The target was the F0F1 ATP synthase subunit delta of Candidatus Borkfalkia, possibly a single domain of it.

Target sequence: MNTHGEETARVILARKPDADIVEKITAFTHSRGCTKVKYVIDPKIIGGIIIYIGDVIYDGSVRSRLENIKHSL

Starting nanobody, numbered sequentially along the chain: EVQLLESGGGLVQAGDSLRLSCAASGRTDSIYAMGWFRQAPGKEREFVAAIIWEIGVTYYADSVKGRFTISRDNAKNTVYLQMNSLKPEDTAIYYCAASDRPYPGSKPRPSQFDYWGQGTQVTVSS

Predicted starting complex, target first:
Amino acid sequence: MNTHGEETARVILARKPDADIVEKITAFTHSRGCTKVKYVIDPKIIGGIIIYIGDVIYDGSVRSRLENIKHSL
Amino acid sequence: EVQLLESGGGLVQAGDSLRLSCAASGRTDSIYAMGWFRQAPGKEREFVAAIIWEIGVTYYADSVKGRFTISRDNAKNTVYLQMNSLKPEDTAIYYCAASDRPYPGSKPRPSQFDYWGQGTQVTVSS
Repeated sequence: MNTHGEETARVILARKPDADIVEKITAFTHSRGCTKVKYVIDPKIIGGIIIYIGDVIYDGSVRSRLENIKHSL
Repeated sequence: EVQLLESGGGLVQAGDSLRLSCAASGRTDSIYAMGWFRQAPGKEREFVAAIIWEIGVTYYADSVKGRFTISRDNAKNTVYLQMNSLKPEDTAIYYCAASDRPYPGSKPRPSQFDYWGQGTQVTVSS
């Protein structure tokens, strides 16, 4: 049973986003039930963005909303 | 469980600069964003500037863009507001605020911040 981990998305970014990208990440993670977000900048990631929500991994090569975020990076 | 302590307010003349500081203590690892709001006499509290702690993304009210700069010192858990080219219209109580969650939309609102300082007075005389 998960009390806070399911509410926190972990967002790995290849580089610092602008404000528009932050807004899109916030909308996406909120749509997945996350009320909190933790960021990490890791230039070595492939695809520009990875989002972890619980055990689920959203790679920037996939969902239509992530494609919009990816193209803006 | 987060405490905020502002400093740096005072009385200055139009055109002067002033730097505000806000030190966070307590459970600071939970902080998502920190920022500044201000309230002039007879007016509603309004957004000034904010910074997302982990990634350094900044936001400014239109009225202060180009004159004010928000910055952070992660090692000291401190946010700063550098206020240049001050105008009498900038006279207000300035409040430091912090949130442990992202806010929807592009403009931060007071209801989206969980922790508040006591405020520091900035008075700009002509």

All structures and binding outcomes described here were computed, and none came from an assay.

The first variant put alanine in place of Ser30 (CDR1), tyrosine in place of Glu54 (CDR2), and glycine and histidine in place of Pro102 and Tyr103 (CDR3). The change was predicted to hurt binding severely against the starting design, which served as template. No reliable pose emerged. Glu54 had formed a salt bridge with the target's Lys38, which tyrosine could not reproduce, while glycine removed a ring that had rested against its Thr26, Lys36 and Val37.

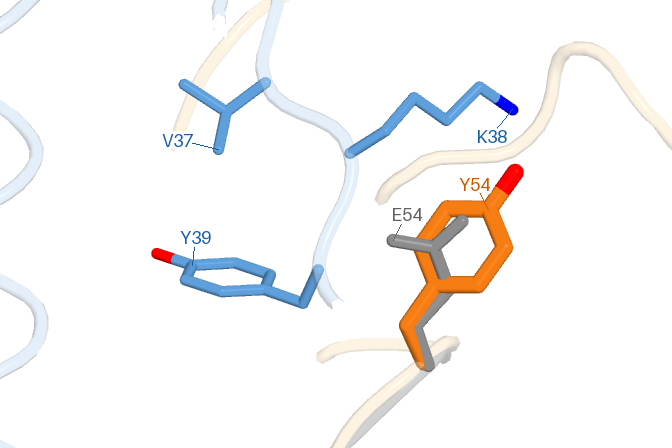
Tyrosine (new, orange) in place of Glu54 (old, gray), overlaid on the template's pose beside target Val37, Lys38 and Tyr39 (blue). Only one of the repeated predictions is pictured each time, with dashes for its possible hydrogen bonds; the description keeps to bonds found in a majority of the models.

In terms of predicted binding, lysine in place of Glu54, valine in place of Ile55, leucine in place of Asp100 and isoleucine in place of Pro102 were together a large step backward. The complex could not be modelled with confidence. Both acids had paired with target lysines, Glu54 with Lys38 and Asp100 with Lys36, so lost charge complementarity was a plausible cause.

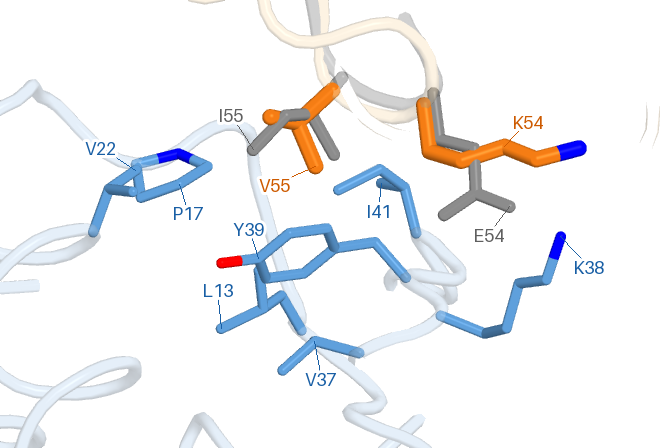
Valine in place of Ile55 and lysine in place of Glu54, overlaid on the template's pose near target Pro17, Lys38 and Tyr39.

With valine alone in place of Tyr32 in CDR1, predicted binding suffered greatly, and the pose became uncertain. The ring had lain against the target's Tyr39, and a short, branched side chain probably could not reach as far.

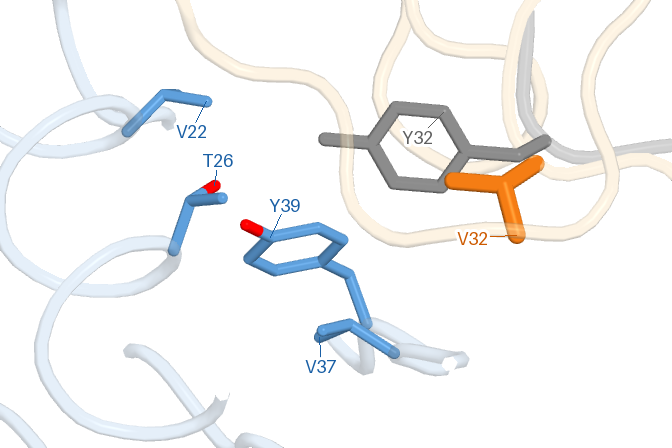
Valine in place of Tyr32, with target Val22, Thr26, Val37 and Tyr39.

Tyrosine in place of Asp29, isoleucine in place of Glu54, glutamate in place of Val57 and valine in place of Ser106 were predicted to hurt binding badly. No dependable pose was found. Besides removing the acid that faced the target's Lys38, these edits put a charge where Val57 had met the nonpolar Pro17, Ala19 and Val22 of the target.

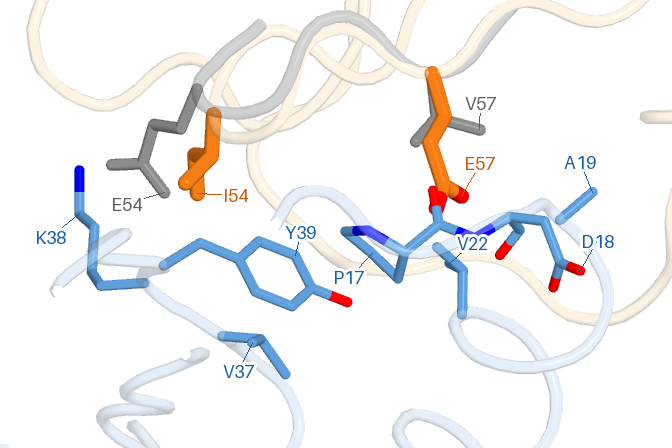
Isoleucine in place of Glu54 and glutamate in place of Val57, overlaid on the template's pose near target Ala19, Val22 and Lys38.

Proline in place of Tyr32, tyrosine in place of Val57, phenylalanine in place of Tyr59 and asparagine in place of Tyr103 were a major step backward in predicted binding. The binder's placement was unresolved. Proline may have distorted CDR1, or the larger ring at 57 may have crowded the target around Ala19 and Val22.

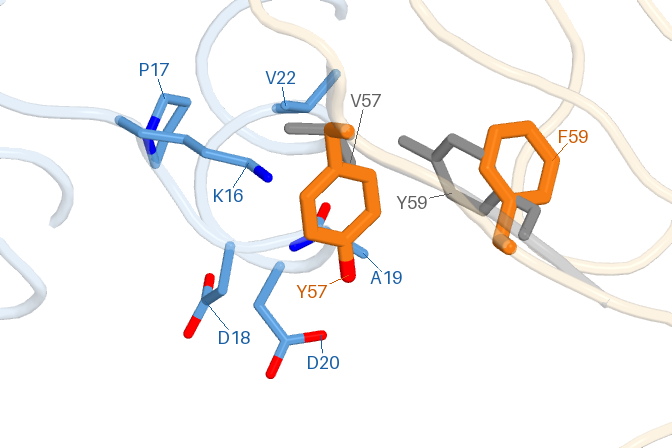
Tyrosine in place of Val57 and phenylalanine in place of Tyr59, overlaid on the template's pose near target Pro17, Ala19 and Val22.

With arginine in place of Glu54, valine in place of Ile55, leucine in place of Asp100 and isoleucine in place of Pro102, predicted binding suffered heavily. As with the second variant, no credible pose resulted. Arginine, like lysine, would have brought positive charge toward the target's Lys38.

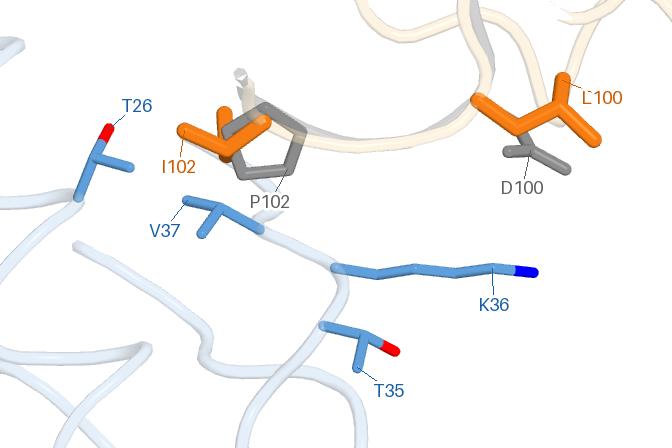
Isoleucine in place of Pro102 and leucine in place of Asp100, overlaid on the template's pose near target Thr26, Lys36 and Val37.

Lysine in place of Glu54, on its own, was predicted to hurt binding greatly and left no trustworthy pose. Glutamate had both paired with the target's Lys38 and hydrogen-bonded to the backbone of its Tyr39. This edit sufficed for the loss, suggesting that the site needed an acid, as was consistent with every earlier replacement there.

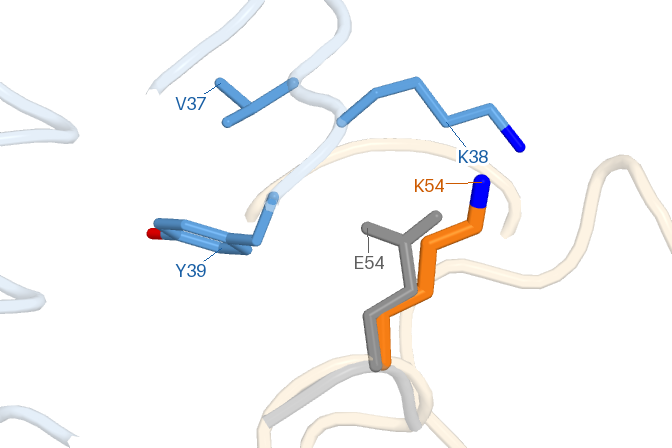
Lysine in place of Glu54, overlaid on the template's pose beside target Val37, Lys38 and Tyr39.

For predicted binding, phenylalanine in place of Tyr32, valine in place of Ile55, isoleucine in place of Val57 and tyrosine in place of Pro102 were a large step backward. Glu54 remained, yet the pose was indeterminate. Tyrosine may have been too bulky for the space beside the target's Thr26 and Val37, although the lost hydroxyl at 32 could also have mattered.

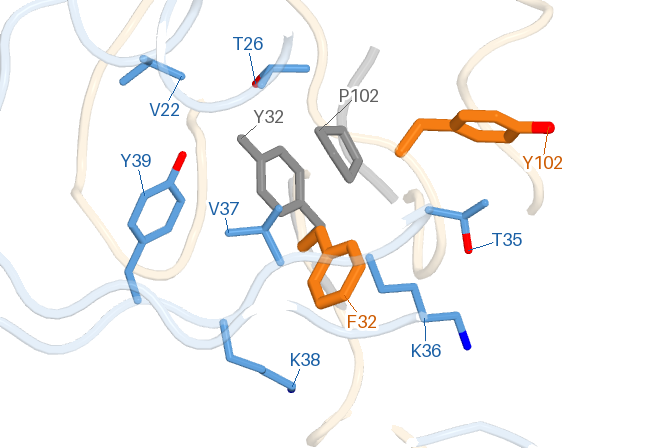
Tyrosine in place of Pro102 and phenylalanine in place of Tyr32, overlaid on the template's pose near target Thr26, Val37 and Tyr39.

Given histidine in place of Tyr32, isoleucine in place of Glu54, isoleucine in place of Pro102 and serine in place of Gly105, predicted binding suffered sharply. The model settled on no firm pose. The binder had given up both its acid facing the target's Lys38 and its tyrosine against Tyr39, and either loss might have sufficed.

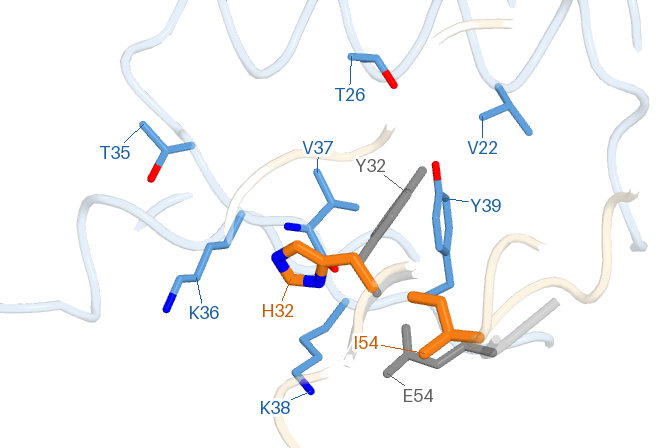
Isoleucine in place of Glu54 and histidine in place of Tyr32, overlaid on the template's pose near target Lys38 and Tyr39.

Aspartate in place of Ser30, valine in place of Ile55, isoleucine in place of Pro102 and phenylalanine in place of Tyr103 were predicted to help binding, and all were carried into a new template. Ile102 kept proline's contacts, reached the target's His30 and Thr35, and formed a backbone-to-backbone hydrogen bond with Thr35, plausibly because isoleucine has the amide hydrogen that proline lacks. Asp30 grazed the target's Lys38, Val55 held its Pro17 and Tyr39 but lost Ile41, and Phe103 only brushed its Thr26, as tyrosine had. The binder's Tyr32 and Ile52 lost their packing. No edit could be credited alone, but Val55 and Ile102 had evidently been tolerable passengers in earlier variants.

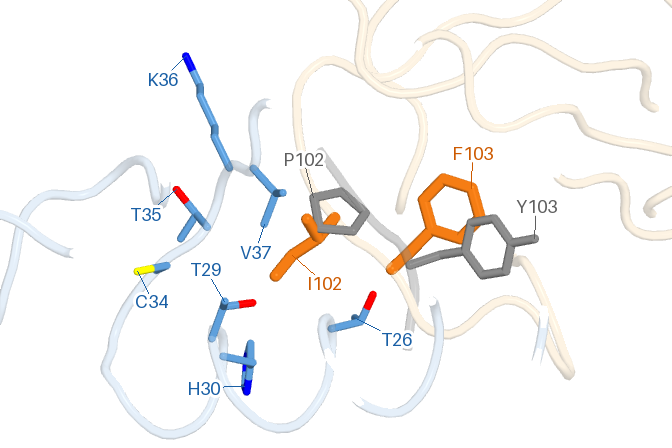
Isoleucine in place of Pro102 and phenylalanine in place of Tyr103, with target Thr26, His30, Thr35 and Val37.

Phenylalanine in place of Tyr59, in CDR2, was neither a gain nor a loss in predicted binding and was not retained. The ring gave up a hydrogen bond to the target's Glu23 but stayed against Ala19 and Glu23 and added Val22. The binder's Ser106 gained a backbone hydrogen bond to that glutamate, while Asp100 lost its salt bridge, so the exchanges may have cancelled.

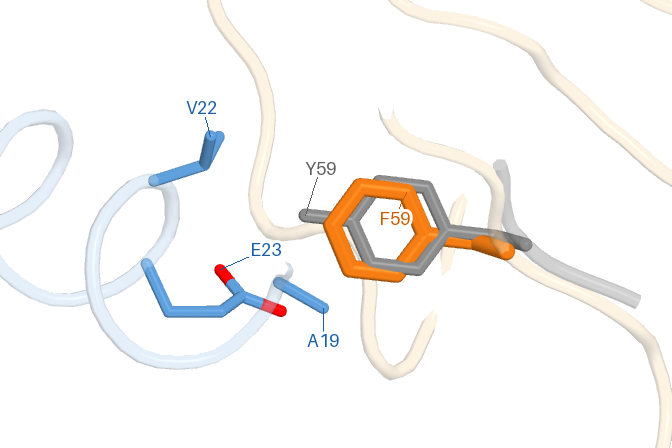
Phenylalanine in place of Tyr59, with target Ala19, Val22 and Glu23.

With glutamate in place of Gly105, in CDR3, predicted binding improved, and this variant became the template. Glycine had offered a backbone hydrogen bond to the target's Glu23. Glutamate instead lay against the helical Val22 and Thr26 and hydrogen-bonded to Thr26, apparently using both its aliphatic stem and its polar tip. The binder's Tyr32 also gained a hydrogen bond to that threonine, and Tyr59 gained one to the backbone of target Ala19.

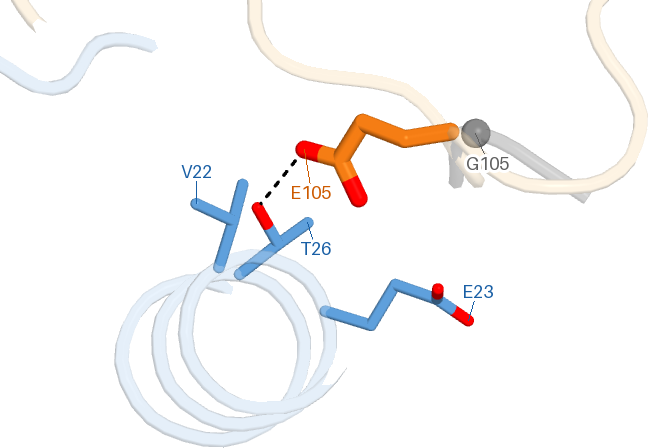
Glutamate in place of Gly105, with target Val22, Glu23 and Thr26.

Tryptophan in place of Val57, methionine in place of Tyr59, proline in place of Arg101 and lysine in place of Glu105 were predicted to hurt binding severely. No convincing pose remained. Tryptophan may have overfilled valine's site between the target's Pro17 and Val22, while lysine could not accept a hydrogen bond from its Thr26.

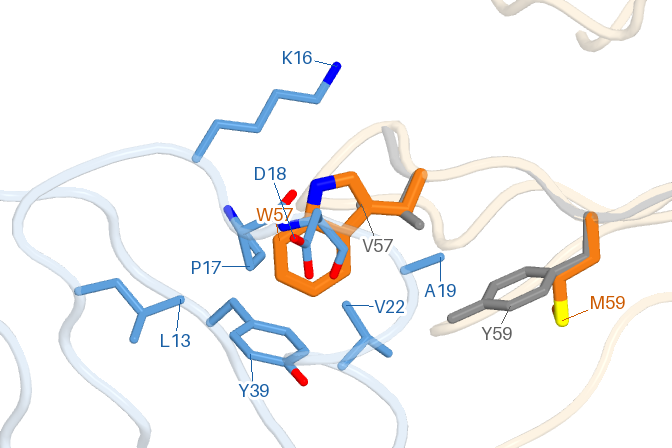
Tryptophan in place of Val57 and methionine in place of Tyr59, overlaid on the template's pose near target Pro17, Ala19 and Val22.

In predicted binding, alanine in place of Val57, tryptophan in place of Tyr59, histidine in place of Arg101 and leucine in place of Ser106 were a large step backward. Ala57 kept only the target's Asp18, losing Pro17, Ala19 and Val22. Trp59 packed on the target helix and hydrogen-bonded to its Glu23, but Leu106 lost serine's bond to that residue, and His101 scarcely met its Lys36. The hydrogen bonds to target Thr26 also disappeared, suggesting a wider shift in fit.

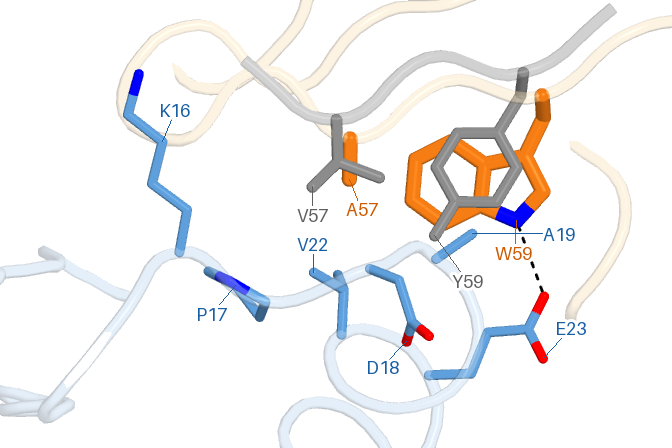
Alanine in place of Val57 and tryptophan in place of Tyr59, with target Pro17, Asp18, Ala19, Val22 and Glu23.

With glutamate in place of Asp29, phenylalanine in place of Asp30, tyrosine in place of Asp100 and proline in place of Ile102, predicted binding suffered greatly. Glu29 preserved a backbone hydrogen bond to the target's Lys38, but Phe30 forfeited the salt bridge that Asp30 by then made with it. Tyr100 merely grazed the target's Lys36, and proline surrendered its His30 and Thr35, including the backbone bond. The losses at 30 and 102 seemed the likeliest causes.

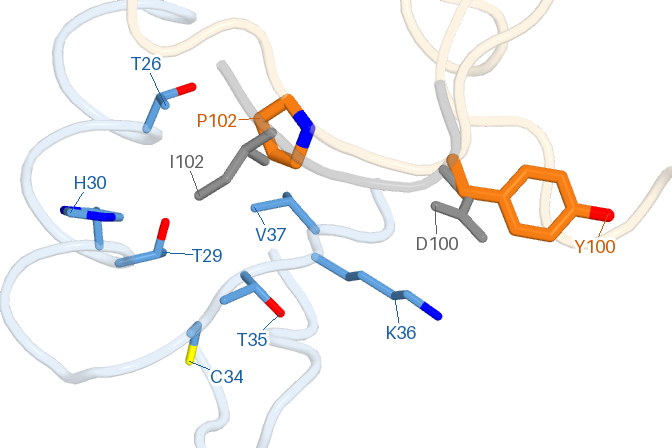
Proline in place of Ile102 and tyrosine in place of Asp100, with target Thr26, His30, Thr35 and Lys36.

Tryptophan in place of Asp30, leucine in place of Tyr59, histidine in place of Phe103 and histidine in place of Glu105 were predicted to hurt binding badly. Trp30 traded the salt bridge for packing on the target's Lys36, Leu59 hardly reached its Ala19, and His105 made no lasting contact. His103 remained peripheral. The added packing apparently could not replace the lost polar anchors.

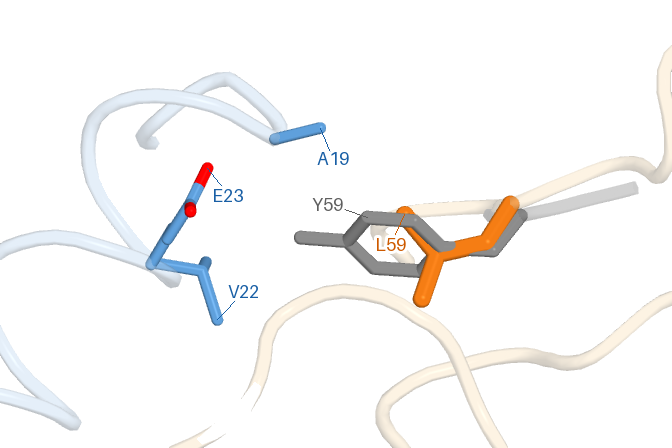
Leucine in place of Tyr59, with target Ala19, Val22 and Glu23.

Isoleucine in place of Val55, tyrosine in place of Asp100, valine in place of Ile102 and lysine in place of Ser106 were a major step backward in predicted binding. Val102 kept the backbone bond but fell short of the target's His30, and the binder's Tyr32 lost its hydrogen bond. However, Ile55 kept valine's contacts, Tyr100 packed on the target's Lys36, and Lys106 exchanged a hydrogen bond for a salt bridge to its Asp20. The contacts did not readily explain so large a decline.

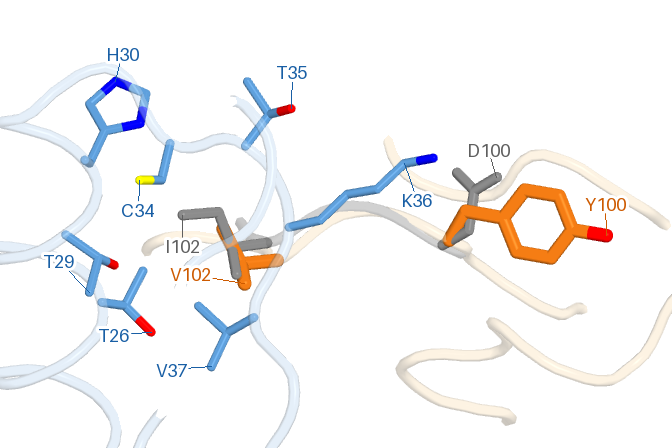
Valine in place of Ile102 and tyrosine in place of Asp100, with target Thr26, His30, Thr35 and Lys36.

With histidine alone in place of Tyr32, predicted binding suffered heavily. The hydrogen bond to the target's Thr26 was lost, and the smaller ring only skimmed its Val37 and Tyr39. As with valine earlier, tyrosine's reach appeared hard to replace.

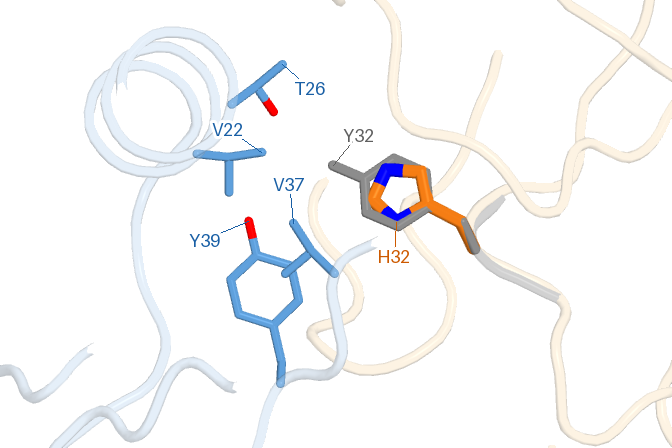
Histidine in place of Tyr32, with target Thr26, Val37 and Tyr39.

Lysine in place of Gly56, proline in place of Tyr59, histidine in place of Arg101 and methionine in place of Ile102 were predicted to hurt binding greatly. No pose could be assigned with confidence. Lys56 would have put a like charge near the target's Lys16, and proline removed the tyrosine that had engaged its Ala19 and Glu23, but the causes could not be separated.

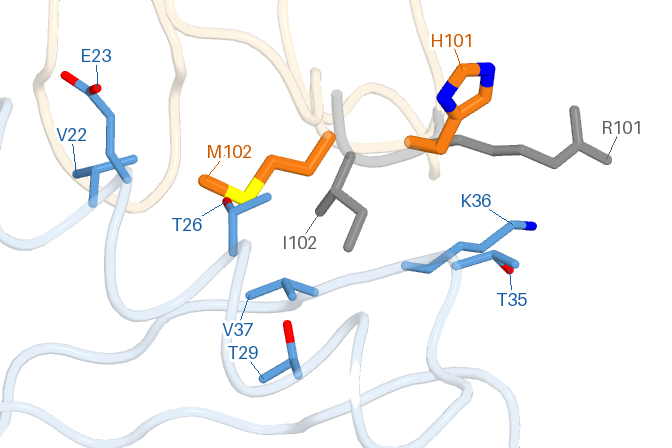
Methionine in place of Ile102 and histidine in place of Arg101, overlaid on the template's pose near target Thr26, Thr35 and Lys36.

The best design overall was the template carrying Asp30, Val55, Ile102, Phe103 and Glu105. It was predicted to bind far better than the starting nanobody, with a confidently modelled interface.

Final sequence: EVQLLESGGGLVQAGDSLRLSCAASGRTDDIYAMGWFRQAPGKEREFVAAIIWEVGVTYYADSVKGRFTISRDNAKNTVYLQMNSLKPEDTAIYYCAASDRIFPESKPRPSQFDYWGQGTQVTVSS

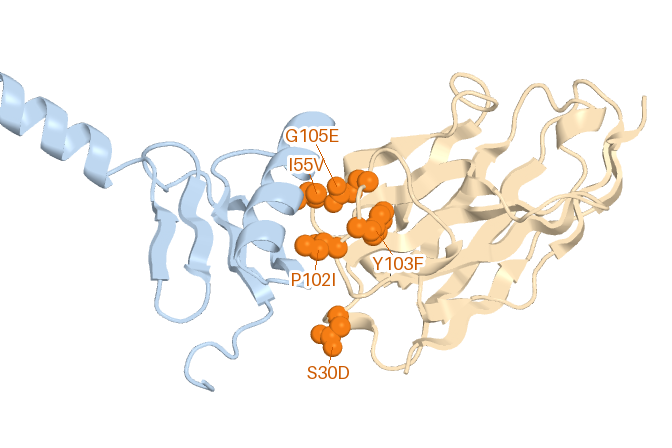
The final complex, with the target pale blue, the binder pale orange and the side chains that differ from the start as orange spheres.

The predictions favored a binder that met the target's Lys38 with acids at 54 and 30, and its Thr26 with hydrogen bonds from tyrosine at 32 and glutamate at 105. Single edits supported Glu54, Tyr32 and Glu105 most directly. On evidence from combined edits, they also favored isoleucine at 102, reaching the target's His30 and pairing with its Thr35 backbone, compact valines at 55 and 57 against its Pro17, and serine at 106 beside its Glu23. Position 59 suited tyrosine or phenylalanine against the target's Ala19. The predictions argued against positive charge at 54 and shorter side chains at 32 and, less certainly, against proline at 102, a marked change of size at 57, and trading polar anchors for hydrophobic bulk.